# Designing a minibinder for a jellyfish RING domain

A leucine on one of the target's loops lay cradled between two helices of the starting binder, with charged residues close by. The target was a RING-type domain-containing protein from Clytia hemisphaerica, possibly just one domain of it, and the binder was a 75-residue miniprotein. Every structure and binding outcome here was computed rather than measured.

Target sequence: MAGVEVGQGLECCVCLDQFVKPKLLNCMHTLCEGCIDKLIQSRTVKCPECREETKVPNGAAELSTNYIAQNIIEKVKNAAKKGPFCQDCVAESPASNHCETCVLNLCQRCTKYHQE

Starting binder: SRRRRRLRRELKRLILEFIKLLIGDDLDEEEIDKLADKIREIIKKLGEPRYYRAYNTYISIYRKYVRKRRRKKKQ

The two are predicted to dock like this:
Amino acid sequence: MAGVEVGQGLECCVCLDQFVKPKLLNCMHTLCEGCIDKLIQSRTVKCPECREETKVPNGAAELSTNYIAQNIIEKVKNAAKKGPFCQDCVAESPASNHCETCVLNLCQRCTKYHQE
Amino acid sequence: SRRRRRLRRELKRLILEFIKLLIGDDLDEEEIDKLADKIREIIKKLGEPRYYRAYNTYISIYRKYVRKRRRKKKQ
Repeated sequence: MAGVEVGQGLECCVCLDQFVKPKLLNCMHTLCEGCIDKLIQSRTVKCPECREETKVPNGAAELSTNYIAQNIIEKVKNAAKKGPFCQDCVAESPASNHCETCVLNLCQRCTKYHQE
Repeated sequence: SRRRRRLRRELKRLILEFIKLLIGDDLDEEEIDKLADKIREIIKKLGEPRYYRAYNTYISIYRKYVRKRRRKKKQ
């Protein structure tokens, strides 16, 4: 399992971000709890990947958590906190700002200190 | 930046709408095509490789389910 890029296999196909509260559907595909809630019709949700229906009469919170995905996500979040700020797209500020002088991806706060 | 956050937020909203049309009972192929065009334009503006991957995924889903449903109804 080494070499898996962050976001591959850990991304929700609905929100296109890393899973938040990953829940298992009957088909064993995983979506975020909130994404499932957005797709519920008539107390069921159709999986976007295979269209198999899962009954959710009380919402996505009643589904089983995908603990494998949740644990991997927690490990990735912990590694990002320990990594260098900004250049590794730290969790709080993804590389949306770029310092052309340093050729580094920085969070907005770090960008501000670089130019002053 | 604020502009890129707005584009990302709009992209996610459009993709959610796209998925709802794909899995729902009301197939509006014109609306699906309009959403796909809007999604592609926002992904071009963002220029981030992960969004191109997501777009290709949804085009693949569109081809697999929407066109197959259309053929089944014609029988």

That leucine was the target's Leu16, held by the binder's Ile15, Tyr51 and Ala54. The binder's first helix also lay against target Val14, Leu39 and Pro48, while its third ran from target Glu11 to Arg51. Each step below was made on, and compared with, the best design so far, called the parent.

## Step 1: L16Q and K20E

Together, L16Q and K20E were predicted to impair binding severely. In the first helix, the binder's own Leu16 had rested on target Lys38, while Lys20 only grazed Lys38 and Leu39. The variant could not be placed reliably on the target. Lost hydrophobic packing may have been responsible, though neither change was tested alone.

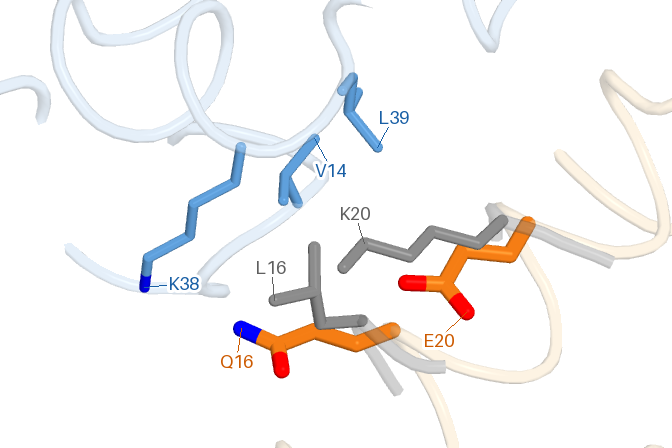
L16Q and K20E near target Val14, Lys38 and Leu39, with old side chains in gray, new ones in orange and target residues in blue. Only one of the repeated predictions is pictured each time, with dashes for its possible hydrogen bonds; the text goes by what most predictions agree on, which may be fewer bonds.

## Step 2: Y58A and R63E

With Y58A and R63E in the third helix, the modelled interaction stayed about the same, and the parent was kept. Binder Tyr58 had leaned on target Cys13 and hydrogen-bonded to the backbone of Cys13 and Val14. Alanine gave that up, while position 63 made no lasting contact either way. Tyr58 seemed dispensable, although a new hydrogen bond from binder Tyr65 to the target's Arg51 backbone may have compensated.

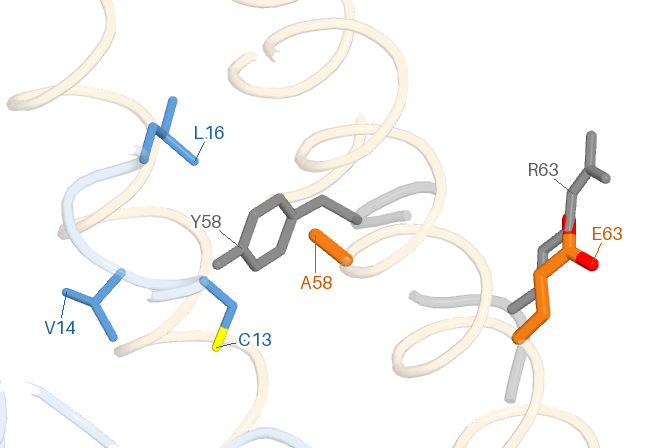
Y58A and R63E, shown with target Cys13, Val14 and Leu16.

## Step 3: I23F, R50L and Y65L

The calculation strongly disfavored I23F, R50L and Y65L. Ile23, in the binder's first helix, had nestled against target Leu39 and Lys46. In the third helix, Arg50 had formed a salt bridge with target Asp17, and Tyr65 had lain against target Arg51. All these sites changed at once and no trustworthy complex emerged, so the cause could not be assigned.

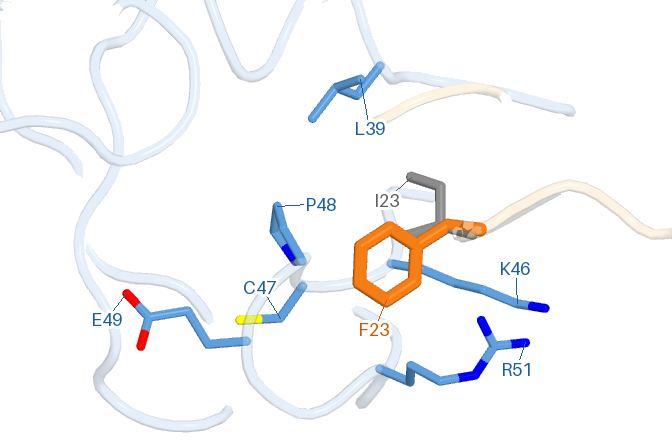
I23F laid onto the parent's pose, near target Leu39, Lys46 and Pro48.

## Step 4: S1Y and I23K

The S1Y and I23K variant was expected to be a far weaker binder. It found no convincing position on the target. Because Ser1, at the binder's tip, had made no lasting contact, I23K was the likelier cause: it put a positive charge beside the target's hydrophobic Leu39 and positive Lys46.

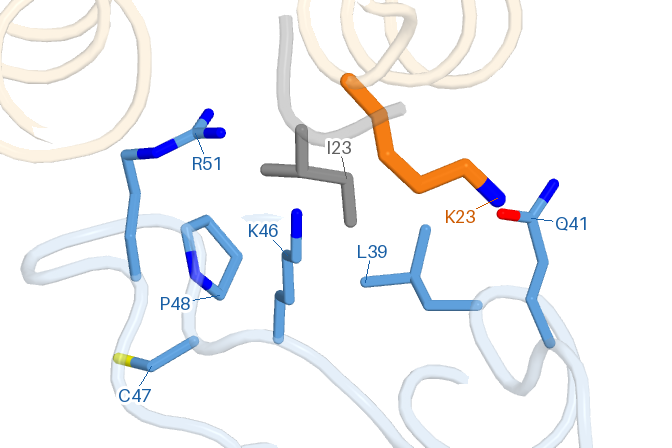
I23K overlaid on the parent's pose, beside target Leu39, Gln41 and Lys46.

## Step 5: I61R and Y65F

The pair I61R and Y65F was predicted to improve binding, and this design became the parent. In the third helix, Ile61 had merely brushed target Pro48, whereas the longer Arg61 lay along target Glu49 and formed a salt bridge with it. Binder Phe65 kept the tyrosine's packing against target Arg51. The new charge pair offered a plausible explanation, but removing the hydroxyl may also have helped.

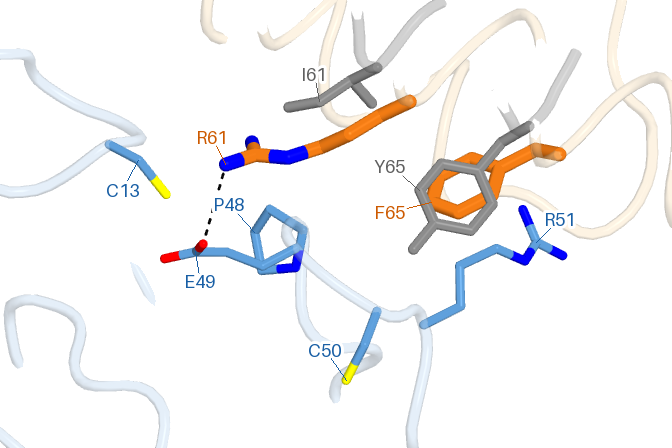
I61R and Y65F with target Pro48, Glu49, Cys50 and Arg51.

## Step 6: L27P and A54L

The modelled interaction got weaker with L27P and A54L. Proline in the binder's loop lost a faint contact with target Arg51. In the third helix, Leu54 still touched target Leu16, as binder Leu11 now did too, but binder Arg50 lost its hydrogen bond to that residue's backbone. The larger side chain may have shifted the fit, or proline may have strained the loop.

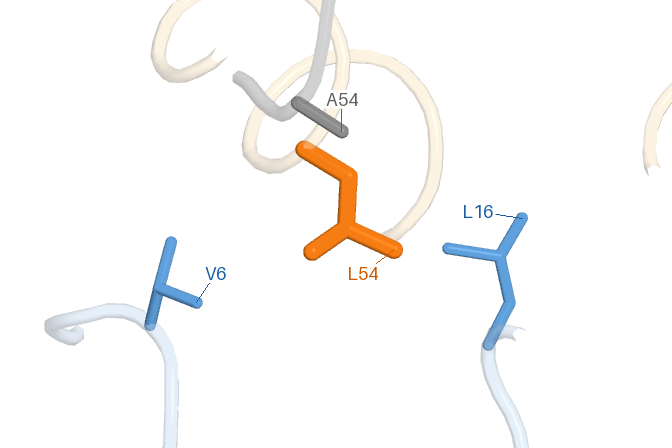
A54L beside target Val6 and Leu16.

## Step 7: I23D and A54L

Combining I23D with A54L was predicted to destabilize the complex greatly, leaving no dependable binding arrangement. Binder Ile23 had covered target Leu39 and Lys46, and Ala54 had met target Leu16. A54L had still allowed a complex in step 6, which pointed to the aspartate. Despite the nearby lysine, a short, charged side chain probably could not replace hydrophobic packing.

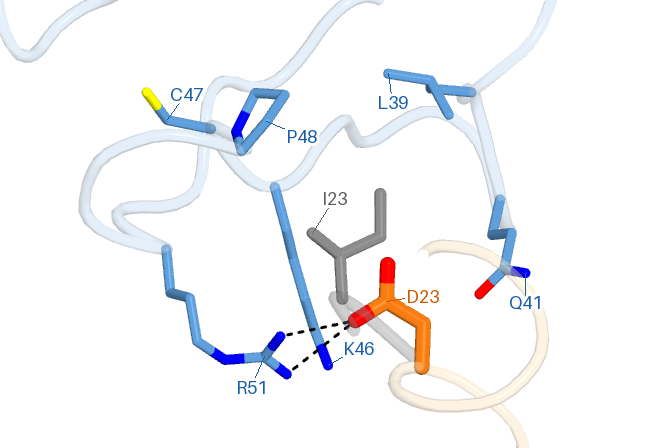
I23D with target Leu39, Lys46 and Pro48.

## Step 8: I19L and F65W

Predicted binding was essentially unchanged by I19L and F65W, so neither was adopted. In the first helix, Leu19 retained the isoleucine's contacts with target Val14 and Pro48 but lost Leu39. Binder Trp65 lay against target Arg51 as phenylalanine had, and Ile23 regained a backbone hydrogen bond to target Lys46 seen in the starting design. Both changes preserved the side chain's character, which may explain the tolerance.

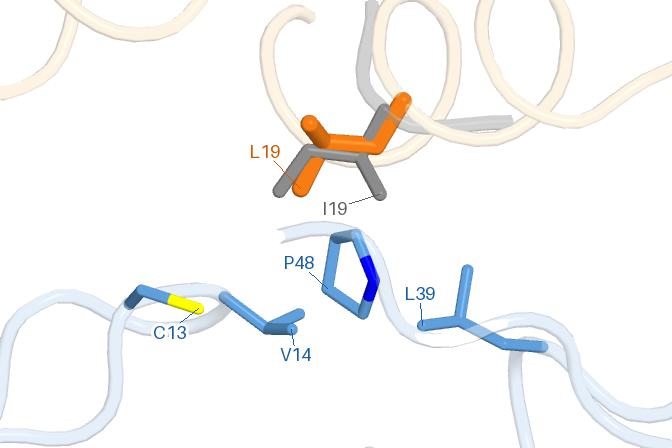
I19L among target Cys13, Val14, Leu39 and Pro48.

## Step 9: L27M and R61E

A weaker binder was expected from L27M and R61E. Methionine in the binder's loop skimmed target Arg51 much as leucine had. Glu61, however, lost both the packing and the salt bridge with target Glu49. Placing one acid near another was the more likely problem.

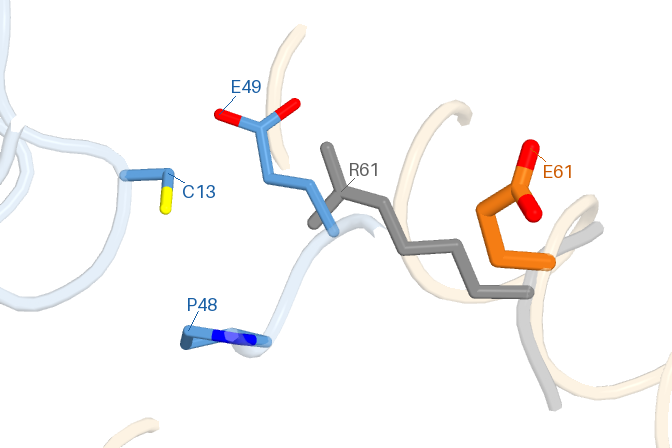
R61E near target Cys13, Pro48 and Glu49.

## Step 10: K20A, R61Q and F65L

K20A, R61Q and F65L were disfavored by the calculation. Binder position 20 remained at the fringe of the interface, and Leu65 still met target Arg51. Gln61 traded the salt bridge with target Glu49 for a hydrogen bond to the Pro48 backbone. This again suggested that positive charge mattered at 61, though losing the aromatic ring at 65 could have contributed.

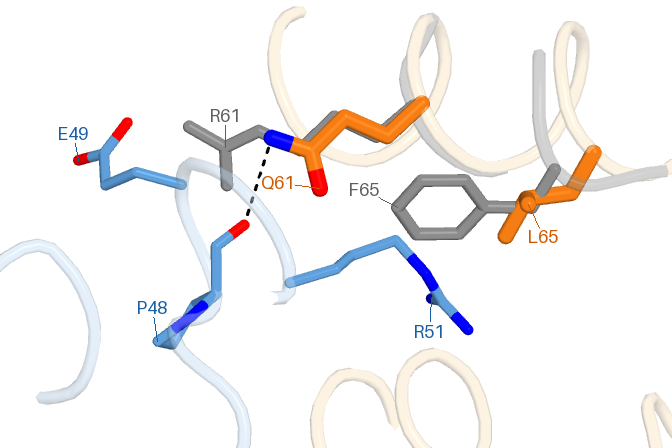
R61Q and F65L by target Pro48, Glu49 and Arg51, with the parent laid onto the new pose.

## Step 11: R50K and R69D

With R50K and R69D, the modelled interaction got much stronger, and both third-helix changes were carried forward. Binder Lys50 kept the hydrogen bond to the target's Leu16 backbone but dropped the salt bridge that Arg50 had made with target Glu11 in this parent.

Binder Arg69 had made no lasting contact, whereas Asp69 formed a salt bridge with target Arg51. Binder Leu22 meanwhile lost its backbone hydrogen bond to that arginine. Replacing a like charge with an opposite one near Arg51 probably drove the gain, although the two changes were not separated.

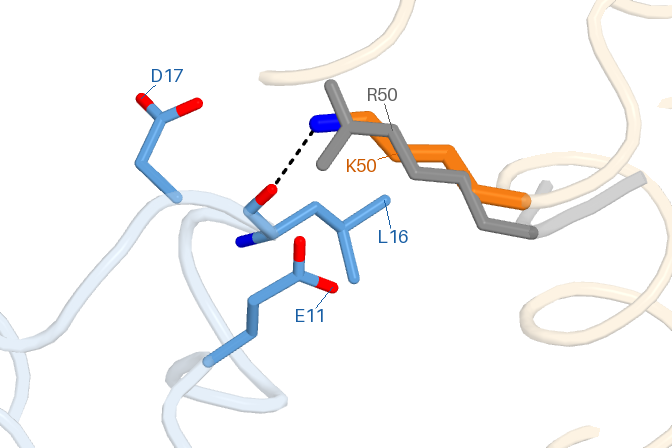
R50K with target Glu11, Leu16 and Asp17.

## Step 12: L22I and F65Y

L22I and F65Y were predicted to impair binding. In the first helix, Leu22 had lightly touched target Pro48 and Arg51, and isoleucine reached only Arg51. Binder Tyr65 stayed against Arg51 and added a hydrogen bond to the target's Glu49 backbone, but lost phenylalanine's packing on Cys50. A hydroxyl must shed water to make such a bond, so the trade may not have paid.

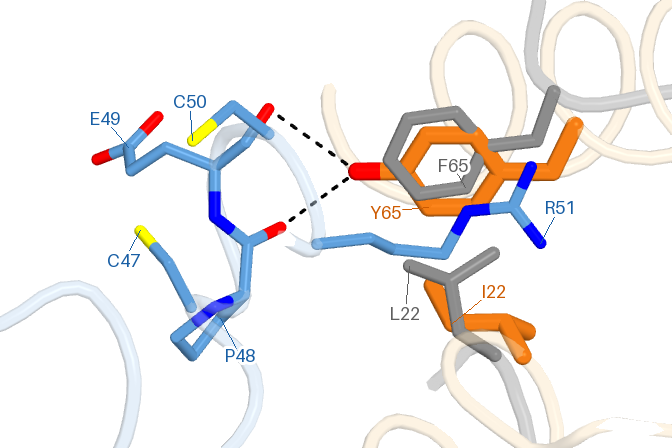
L22I and F65Y along the target stretch from Cys47 to Arg51.

## Step 13: I23E and Y58K

The calculation heavily disfavored I23E with Y58K and yielded no reliable complex. Binder Ile23 had sat against target Leu39 and Lys46, and Tyr58 against target Cys13. The result echoed the other charged replacements at 23, but lysine at 58 may have done its own damage.

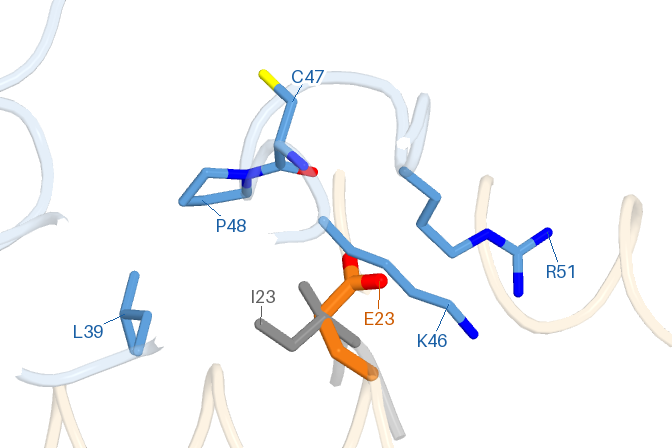
I23E superimposed on the parent's pose, near target Leu39, Lys46 and Pro48.

## Step 14: Y58R and F65Y

Y58R and F65Y were expected to make a much weaker binder. Arg58 still touched target Cys13 but lost the hydrogen bond to its backbone. Binder Tyr65 kept contact with target Arg51 but not Cys50, and the salt bridge from binder Asp69 to Arg51 disappeared. That indirect loss may help explain the size of the drop.

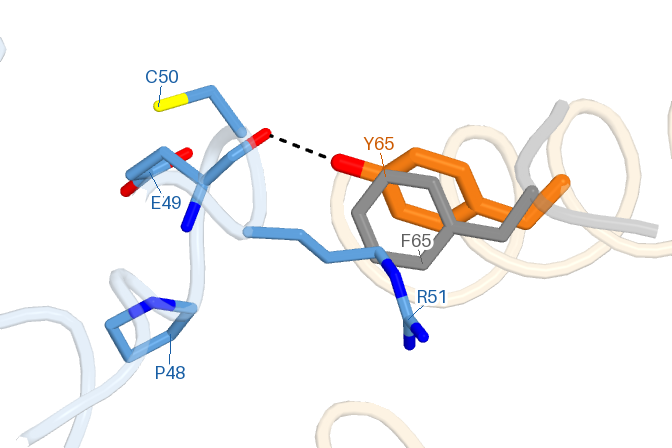
F65Y beside target Pro48, Glu49, Cys50 and Arg51.

## Step 15: Y58A, K68E and K72R

The third-helix changes Y58A, K68E and K72R were predicted to stabilize the complex, giving a new parent. Binder Lys68 had hovered at the edge of target Arg51, and Glu68 now joined Asp69 in pairing with it. Ala58 let go of target Cys13, position 72 stayed uninvolved, and binder Phe65 extended its packing to target Glu49. Since Y58A had appeared neutral in step 2, the added salt bridge was the likeliest source of the gain.

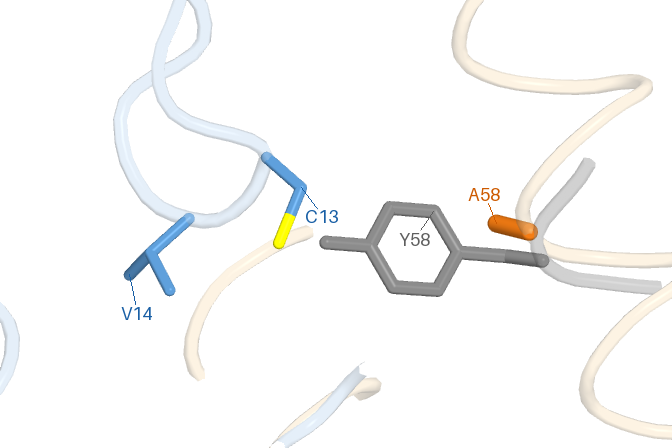
Y58A next to target Cys13 and Val14.

## Step 16: K12E and F65V

After K12E and F65V, the modelled interaction got far weaker. In the first helix, Glu12 lost the salt bridge that lysine had made with target Asp17. The small Val65 reached target Arg51 but no longer Glu49 or Cys50. Arg51 also parted from binder Glu68 and Asp69, hydrogen-bonding instead to the binder's backbone at Leu22 and Gly24. The phenyl ring may have helped hold the arginine near those acids, though either change could have been costly.

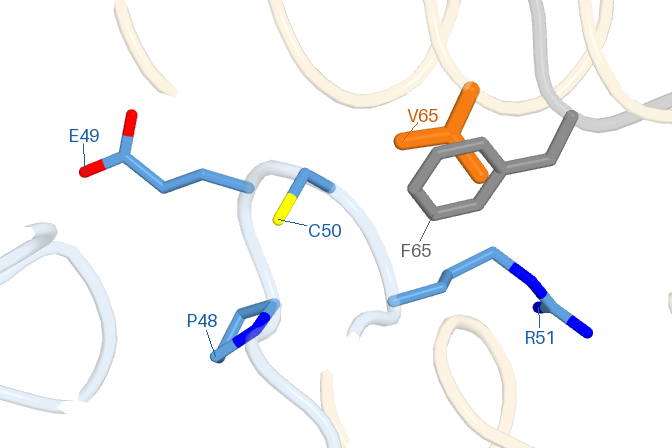
F65V with target Pro48, Glu49, Cys50 and Arg51.

## Step 17: L16M and F65Y

L16M with F65Y was predicted to destabilize the complex, and the parent was retained. Binder Met16 kept the contact with target Lys38 and added Val14 and Leu39. Binder Tyr65 stopped packing against target Glu49 but hydrogen-bonded to the backbone of Pro48, Glu49 and Cys50. The interface looked richer, so the contacts did not readily explain the result.

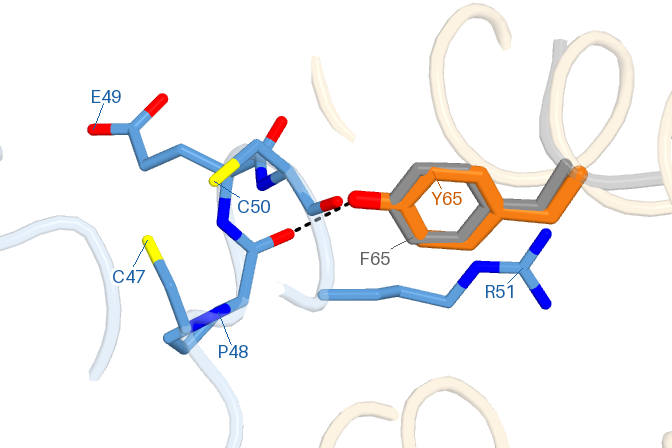
F65Y against the target stretch from Cys47 to Arg51.

## The resulting design

The best design came from step 15 and carried R50K, Y58A, I61R, Y65F, K68E, R69D and K72R. It was expected to be a far stronger binder than the starting design, and its interface was predicted with confidence.

Final binder: SRRRRRLRRELKRLILEFIKLLIGDDLDEEEIDKLADKIREIIKKLGEPKYYRAYNTAISRYRKFVREDRRRKKQ

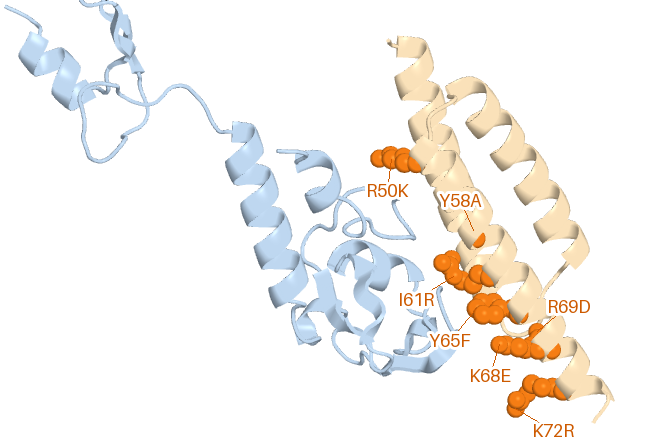
The whole final complex, with the target in pale blue, the binder in pale orange and side chains that differ from the start as orange spheres.

## What this target wants from a binder

The predictions favored a hydrophobic center flanked by matched charges. Binder Ile15, Tyr51 and a small Ala54 enclosed target Leu16, while binder Leu16, Ile19 and Ile23 covered the surface formed by target Val14, Lys38, Leu39, Lys46 and Pro48. Ile23 looked especially worth keeping: every variant with a charged or aromatic residue there fared far worse, although each carried other changes.

Around that center, the favored designs placed positive side chains at binder positions 12 and 50 for target Asp17, and arginine at 61 for target Glu49. They offered acids at 25 for target Lys46, and at 68 and 69 for target Arg51. Variants with an acid at 12, or without the positive charge at 61, were disfavored.

At binder position 65, the calculations preferred an aromatic ring without a hydroxyl against target Arg51: phenylalanine, with tryptophan apparently tolerated. Tyrosine, leucine and valine replacements, never tested alone, all accompanied weaker predicted binding. Position 58 could shrink to alanine, but the predictions argued against lysine or arginine there.